# Shaping a nanobody against holo-[acyl-carrier-protein] synthase

The starting design is a 123-residue nanobody that sits across helices and strands of its target, a bacterial holo-[acyl-carrier-protein] synthase. All structures and effects on binding described here are computed, and none has been tested by experiment.

Target sequence: MRIIGLGTDIVEISRIKAVLEKFSGRFHDRVYTEMELMLGESKSGHIAYYAGRWAAKEAAAKALGCGIGENCAFTDIEILNDDNGRPILTFSGAAAKFAESLNVSEVKLSISHENHYAVATVIICGEDN

Starting design: QVKLEESGGGSVQAGGSLRLSCAASGHIYSLYVMGWFRQVPGKEREGVARILRSEGATWYADSVRDRFTISQDNAKNTVYLQMNSLKLEDTAIYYCTLEQRGVEVFGGRYQVWGQGTQVTVSS

Predicted starting complex, target first:
Amino acid sequence: MRIIGLGTDIVEISRIKAVLEKFSGRFHDRVYTEMELMLGESKSGHIAYYAGRWAAKEAAAKALGCGIGENCAFTDIEILNDDNGRPILTFSGAAAKFAESLNVSEVKLSISHENHYAVATVIICGEDN
Amino acid sequence: QVKLEESGGGSVQAGGSLRLSCAASGHIYSLYVMGWFRQVPGKEREGVARILRSEGATWYADSVRDRFTISQDNAKNTVYLQMNSLKLEDTAIYYCTLEQRGVEVFGGRYQVWGQGTQVTVSS
């Protein structure tokens, strides 16, 4: 097992709030999957939830080494929760193909936030060549 | 393989209630959403209600909001749809569905449909 990449990203929650209020449905559909939206709509602190997911997607793209773009759309990255509330990140679409080409076998994610900021760290691991 | 066992359909007069149940068995991962779609013959299936296992987040179609309630028993991988204040337009075949993610990094979307349960609302 080897580390392929590491990414971290930090966002100001008030900036995400402003973007969500300004672009509403158009922003939501371009960044979040249907299941992520379903969960976010159920939360009382939903801005922090969306900020954390944004940071996680940015961190994942950095860890892959491609950034958000042709090889890694926001909606190619999905973060849901397990039974203990731990975030679980998976790739689909173009991001999955890119990760597969790098022999990715495991992704680790941690998200944290306080009143003003959300931060995410992603470690991408693969099998030895 | 995942299998969905549906029950609880039938006939009821308008204003009445029914409760549907759907139990999933087989290779069930912890990350899934379950729920119901419905179909009137000759029309497309439409979503009715969905529940996300891990946090219990729910979604309802506007036409059933405040009348239908979805709930879950995670120990049994079972969901229930309580349908109150039933209307003639609620008559349809109700299909249970489970959509899950595998545990691997490239966990593709995996969706299963039940055989369907007839609900008939009469005046």

Numbering runs sequentially along each chain, without an antibody scheme. Residues belong to the nanobody unless labeled as the target's.

In CDR1, L31 rests on target I88, and V33 on target M35 and M38. CDR2 lays L52 against target L39 and W59 against target M38, while R50, R53 and E55 form salt bridges with target E34, D83 and K43, respectively. In CDR3, R101 pairs with target E78, V105 makes a backbone hydrogen bond with target F91, and F106 leans on a target helix.

Each mutant is made from and compared with the parent sequence, the best design up to that point.

## CDR3 and the edges of the site

F106L replaces the aromatic ring that lies against target A96, A99, E100 and V104. The substitution is predicted to improve binding. Leucine keeps target A96 and E100 and also reaches target F91, suggesting that its smaller, branched side chain fits better between helix and strand. F106L is carried forward.

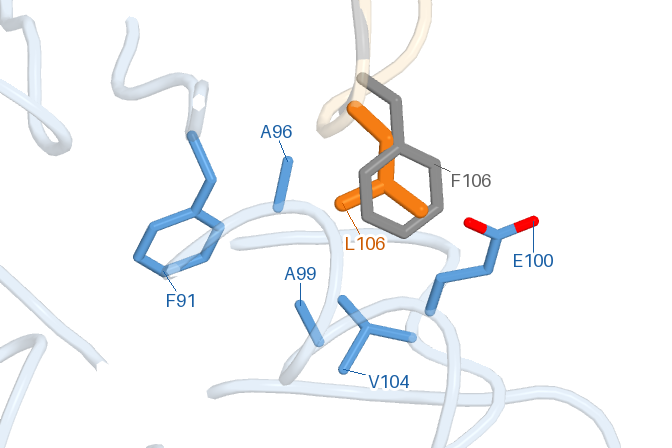
F106L beside target F91, A96, A99, E100 and V104, with the old side chain gray, the new one orange and target residues blue. Each close-up shows one of several predicted models, with close polar atoms joined by dashes; the text goes by what most predictions agree on, which may be fewer bonds.

Y29S/E104H changes a tyrosine with no lasting target contact and a glutamate that only grazes target T90. This mutant ranks better, and both substitutions join the parent sequence. S29 stays clear of the target, while H104 lies against target S105 and hydrogen-bonds to its backbone. That contact may explain the gain, although neither substitution is tested alone.

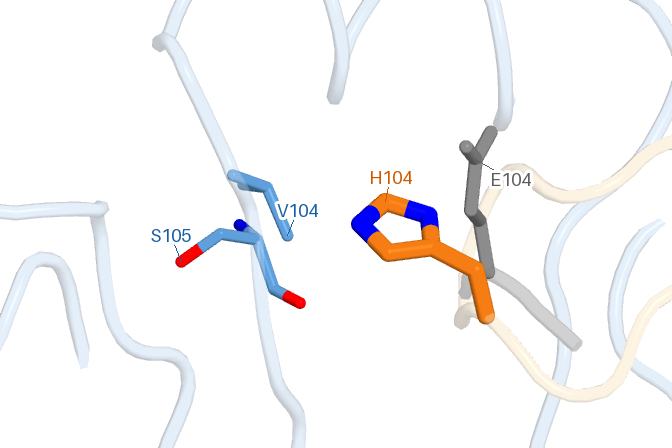
E104H with target V104 and S105.

In I51Y/R109Y, the original isoleucine brushes target M38, and the arginine hydrogen-bonds to target S92 and the backbone of target T75. The predicted effect is strongly negative. Y51 remains marginal, and Y109 finds no stable partner. Loss of the arginine's bonds could be responsible, as could extra bulk at position 51, which usually faces a nanobody's core.

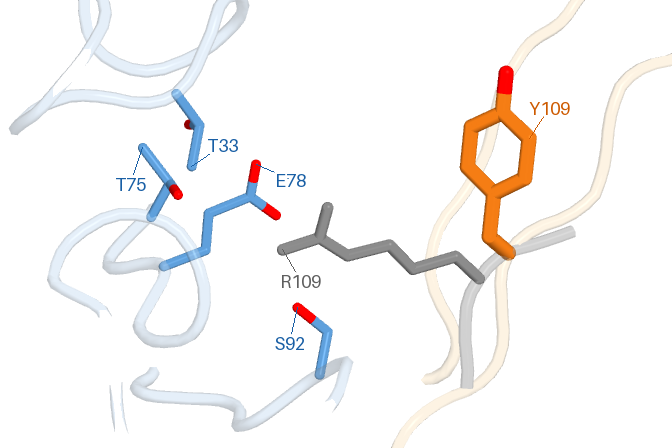
R109Y with target T33, T75, E78 and S92.

## Nonpolar contacts along the target's strands

L31E/L106N puts polar groups in place of two leucines, the first touching target L80 and I88, the second target F91, A96, A99 and E100. The mutant ranks far worse. It cannot be placed reliably on the target, so its contacts are unknown. Removing nonpolar surface from two separate patches is a plausible cause.

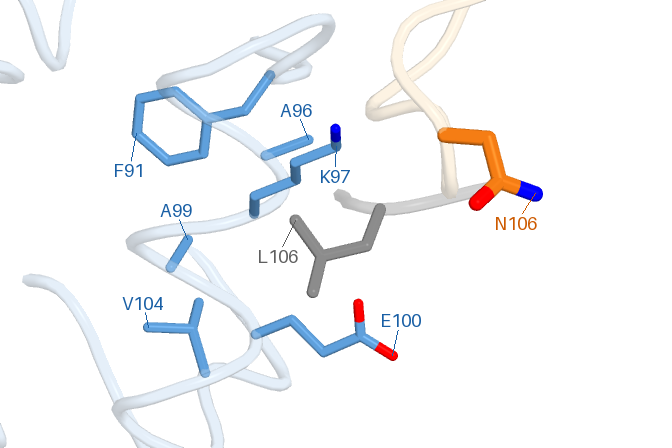
L106N laid onto the parent's pose, near target F91, A96, A99 and E100.

T58S/V105D alters a threonine at the fringe of target M38 and the valine that bonds to the backbone of target F91 while touching target S105 and V107. The calculation disfavors the pair. S58 behaves much like threonine, but D105 holds none of the valine's contacts. Aspartate is costly to strip of water, which may keep this part of the loop from settling.

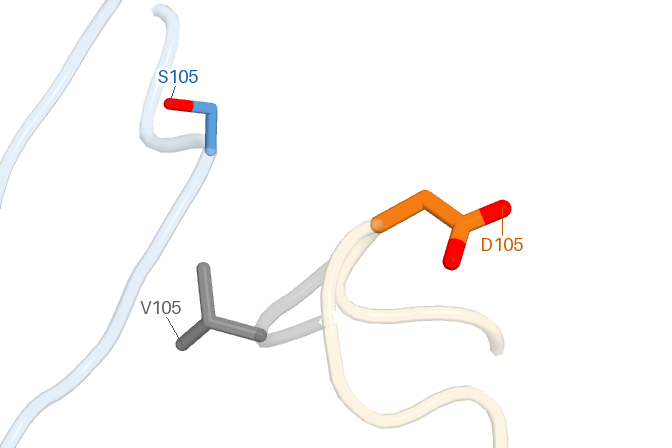
V105D near target S105, with the parent laid onto the mutant's pose.

## CDR2 and the surface around target M35 and M38

S54T/G102R enlarges a serine that hydrogen-bonds to the backbone of target N81 and a glycine that skims target T90. It comes out behind in the prediction. T54 keeps the bond and adds target D82, R102 gains nothing, and L106 loses target F91 and A96. Replacing the flexible glycine may reshape CDR3, though the two effects cannot be separated.

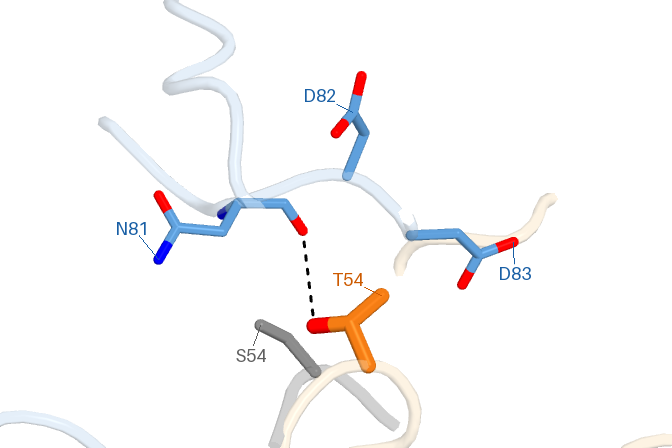
S54T with target N81, D82 and D83.

L52E introduces a charge where leucine rests on target M35 and L39. This is predicted to impair binding. E52 retains target L39 but loses target M35, as does E99. Because the substitution stands alone, it offers direct evidence that this oily stretch of helix prefers a nonpolar partner.

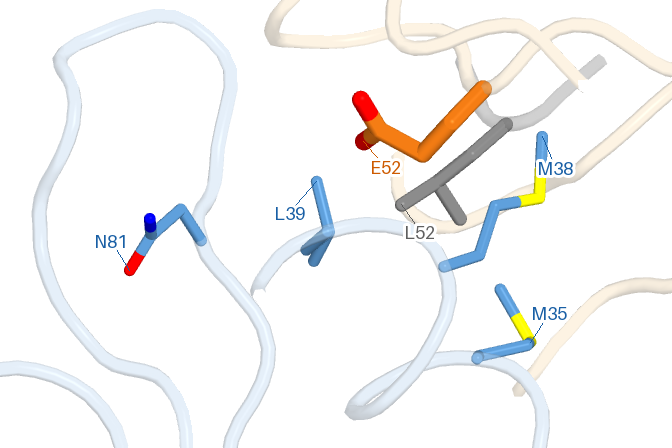
L52E with target M35, M38, L39 and N81.

R50H/R101Y exchanges two arginines: R50 pairs with target E34, and R101 pairs with target E78 while lying along target M35. The mutant falls far behind in the prediction. Both salt bridges disappear, and H50 hardly reaches target M38. Y101 finds target L80 and a hydrogen bond to the backbone of target N81, apparently too little to replace the charge pairing.

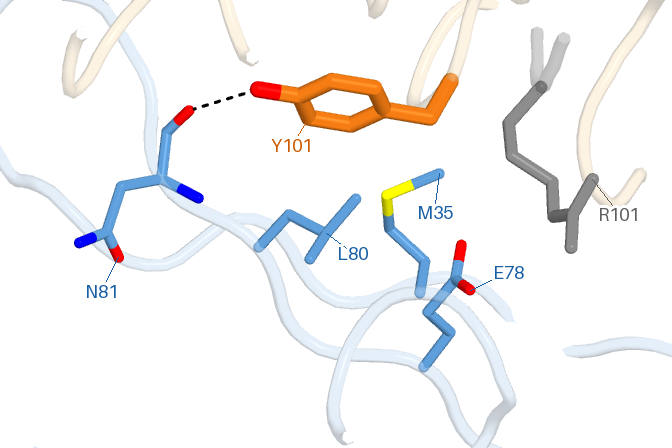
R101Y with target M35, E78, L80 and N81.

A57G/R101Q changes the same CDR3 arginine, along with an alanine that touches target M38. The calculation strongly disfavors it. G57 makes only glancing contact, while Q101 hydrogen-bonds to target T90 and the backbone of target E78. R109 takes over the salt bridge to target E78, but R53 loses its bridge to target D83. Here too, new hydrogen bonds seem not to compensate for disturbed packing and charge pairs.

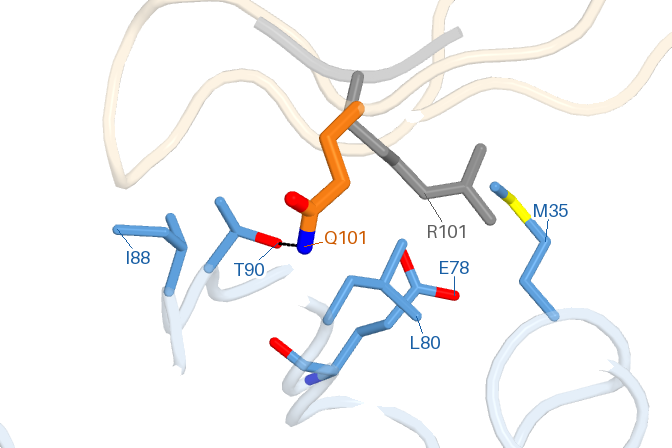
R101Q with target M35, E78, L80, I88 and T90.

## CDR2 and the patch beside target F91

R53Y/L106D replaces the arginine paired with target D83 and the leucine seated on target F91, A96, A99 and E100. Binding is predicted to be greatly impaired. Y53 has no consistent contact, and D106 only brushes target F91 and A96. The missing salt bridge and a carboxylate facing a largely nonpolar patch could both contribute.

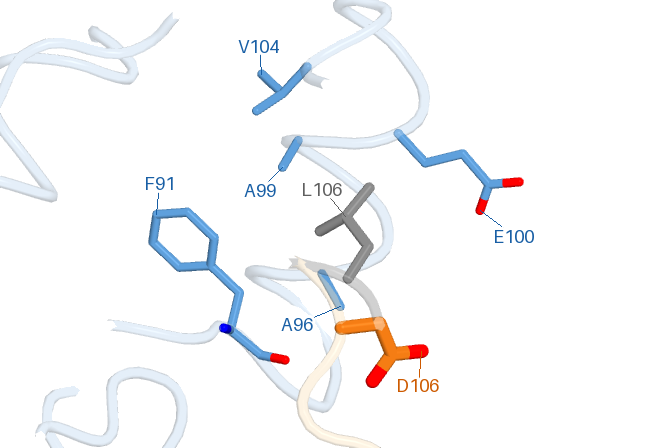
L106D with target F91, A96, A99, E100 and V104.

A57W/G102S adds bulk to the alanine on target M38 and the glycine at the edge of target T90. It ranks far worse than the parent sequence. W57 spreads across target M38, E41 and S42, and S102 remains peripheral, but L31, L52 and S54 lose target I88, M35 and N81, respectively. The large ring may displace its neighbors, or CDR3 may need its glycine.

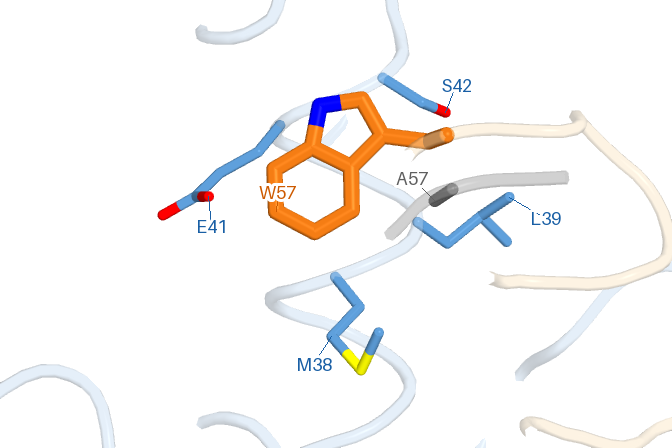
A57W with target M38, L39, E41 and S42.

E55Y/L106V shortens the leucine beside target F91 and replaces a glutamate that touches target L39, pairs with target K43 and hydrogen-bonds to target N81. The predicted effect is large and negative. Y55 keeps only target L39, while V106 no longer reaches target A96 or A99. Tyrosine cannot supply the charge, and valine is probably too short to span the patch.

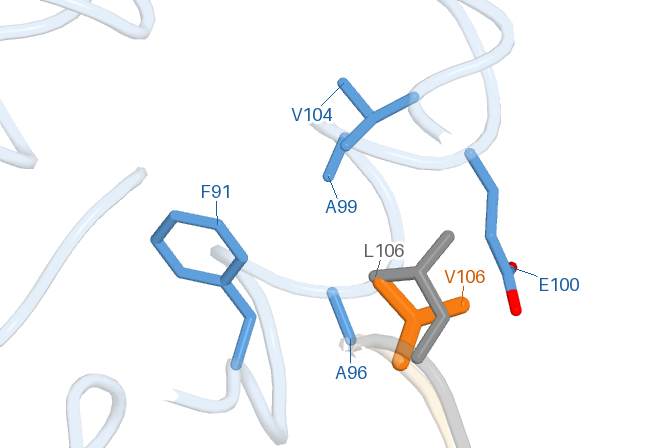
L106V with target F91, A96, A99, E100 and V104.

## CDR3 along the strand bearing target T90 and F91

V105P/Y110E changes the valine that contacts target F91, S105 and V107, together with a tyrosine that has no regular target partner. The mutant comes out ahead in the prediction and becomes the parent sequence. P105 preserves the backbone hydrogen bond with target F91 and lies along target V104, S105, E106 and V107, while E110 stays off the target. Proline may hold the loop in a suitable shape, although an indirect contribution from E110 remains possible.

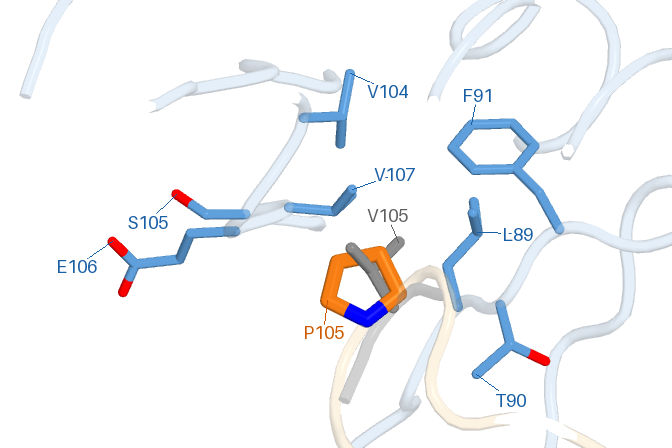
V105P with target F91, V104, S105, E106 and V107.

R109K swaps one positive residue for another where arginine now hydrogen-bonds to target T90. Predicted binding is essentially unchanged, and the parent sequence keeps arginine. K109 loses the bond and merely grazes target S92, which suggests that this hydrogen bond contributes little.

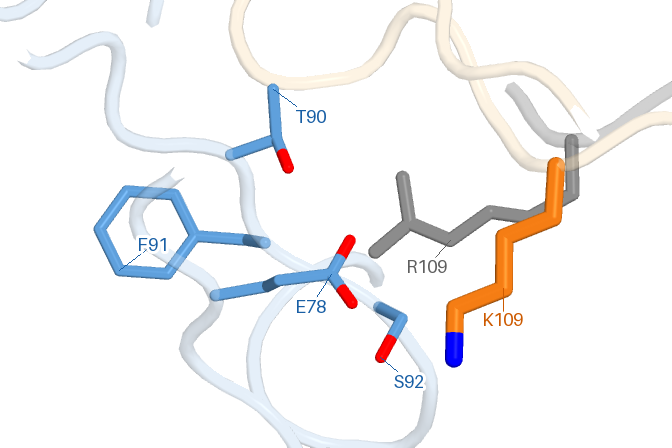
R109K with target E78, T90, F91 and S92.

## Contacts on and beside the target's helices

L52A trims the leucine that covers target M35 and L39. The mutant ranks worse. Alanine scarcely reaches target M38 and L39, and nearby E55 and A57 lose their packing on the same helix. Taken with L52E, this implies that position 52 needs both nonpolar character and sufficient length.

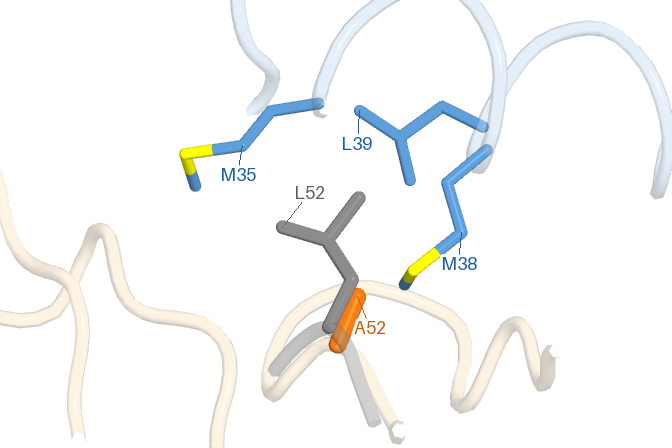
L52A with target M35, M38 and L39.

E99H/H104N replaces a glutamate resting on target M35 and a histidine that, in this parent, only skims target T90, V104 and S105. The pair is heavily disfavored by the calculation. H99 has little contact with target M35, N104 just brushes target T90, and L31 loses target D82. These modest changes do not explain so large an effect.

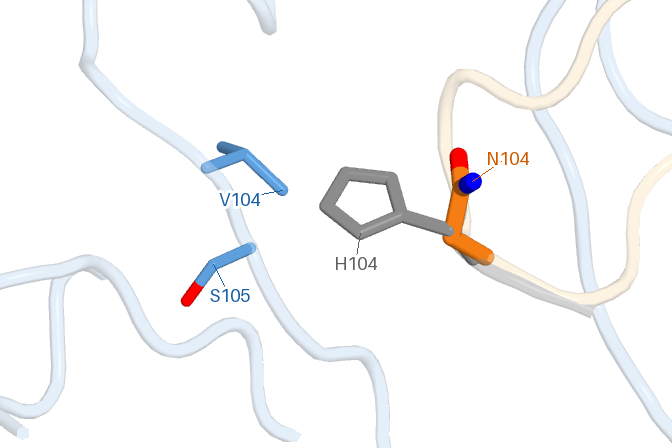
H104N with target V104 and S105.

S54Y/L106N alters the serine against target N81 and the leucine on target F91, A96, A99 and E100. The predicted effect is negative. Y54 keeps target N81 and adds target D83, but N106 is only loosely in touch with its patch. Weaker nonpolar packing is a likely reason, consistent with the other mutants carrying a polar residue at 106, though each includes a second substitution.

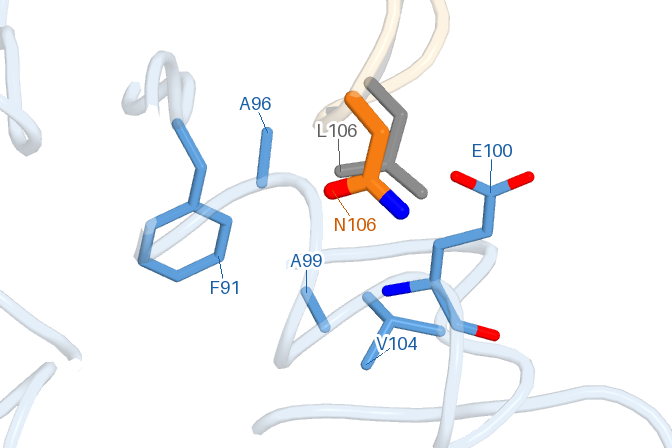
L106N with target F91, A96, A99, E100 and V104.

## The interface as a whole

The best design carries Y29S/E104H/V105P/F106L/Y110E. It ranks far better than the starting design, and its interface is modeled with confidence.

Final design: QVKLEESGGGSVQAGGSLRLSCAASGHISSLYVMGWFRQVPGKEREGVARILRSEGATWYADSVRDRFTISQDNAKNTVYLQMNSLKLEDTAIYYCTLEQRGVHPLGGREQVWGQGTQVTVSS

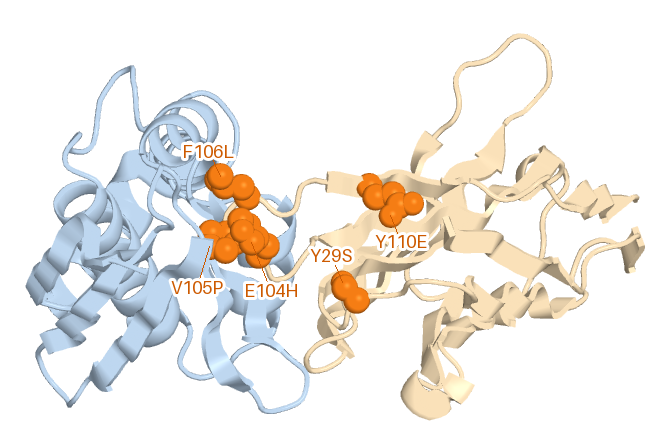
The final complex, with the target pale blue, the nanobody pale orange and side chains that differ from the start as orange spheres.

The predictions favor a binder with well-fitted nonpolar side chains on two patches. Leucine at 106 suits the surface around target F91, A96 and A99, and leucine at 52 suits target M35 and L39. Single substitutions support both choices. Proline at 105, with its backbone bond to target F91, and histidine at 104 are also favored, each as part of a pair.

Around these patches, the favored designs keep L31 on target L80 and I88, and V33, A57, W59 and E99 around target M35 and M38. They also match charges, with R50, R53 and R101 facing target E34, D83 and E78, and E55 facing target K43. The evidence for these salt bridges comes from double mutants. At 109, arginine and lysine serve about equally.

The calculations argue against shortening or charging L52 and, less directly, against polar or shorter residues at 106, acidic residues at 31 or 105, and added bulk at 57 or 102. On this target, a new contact is seldom predicted to pay for the loss of an existing salt bridge or a snug nonpolar fit.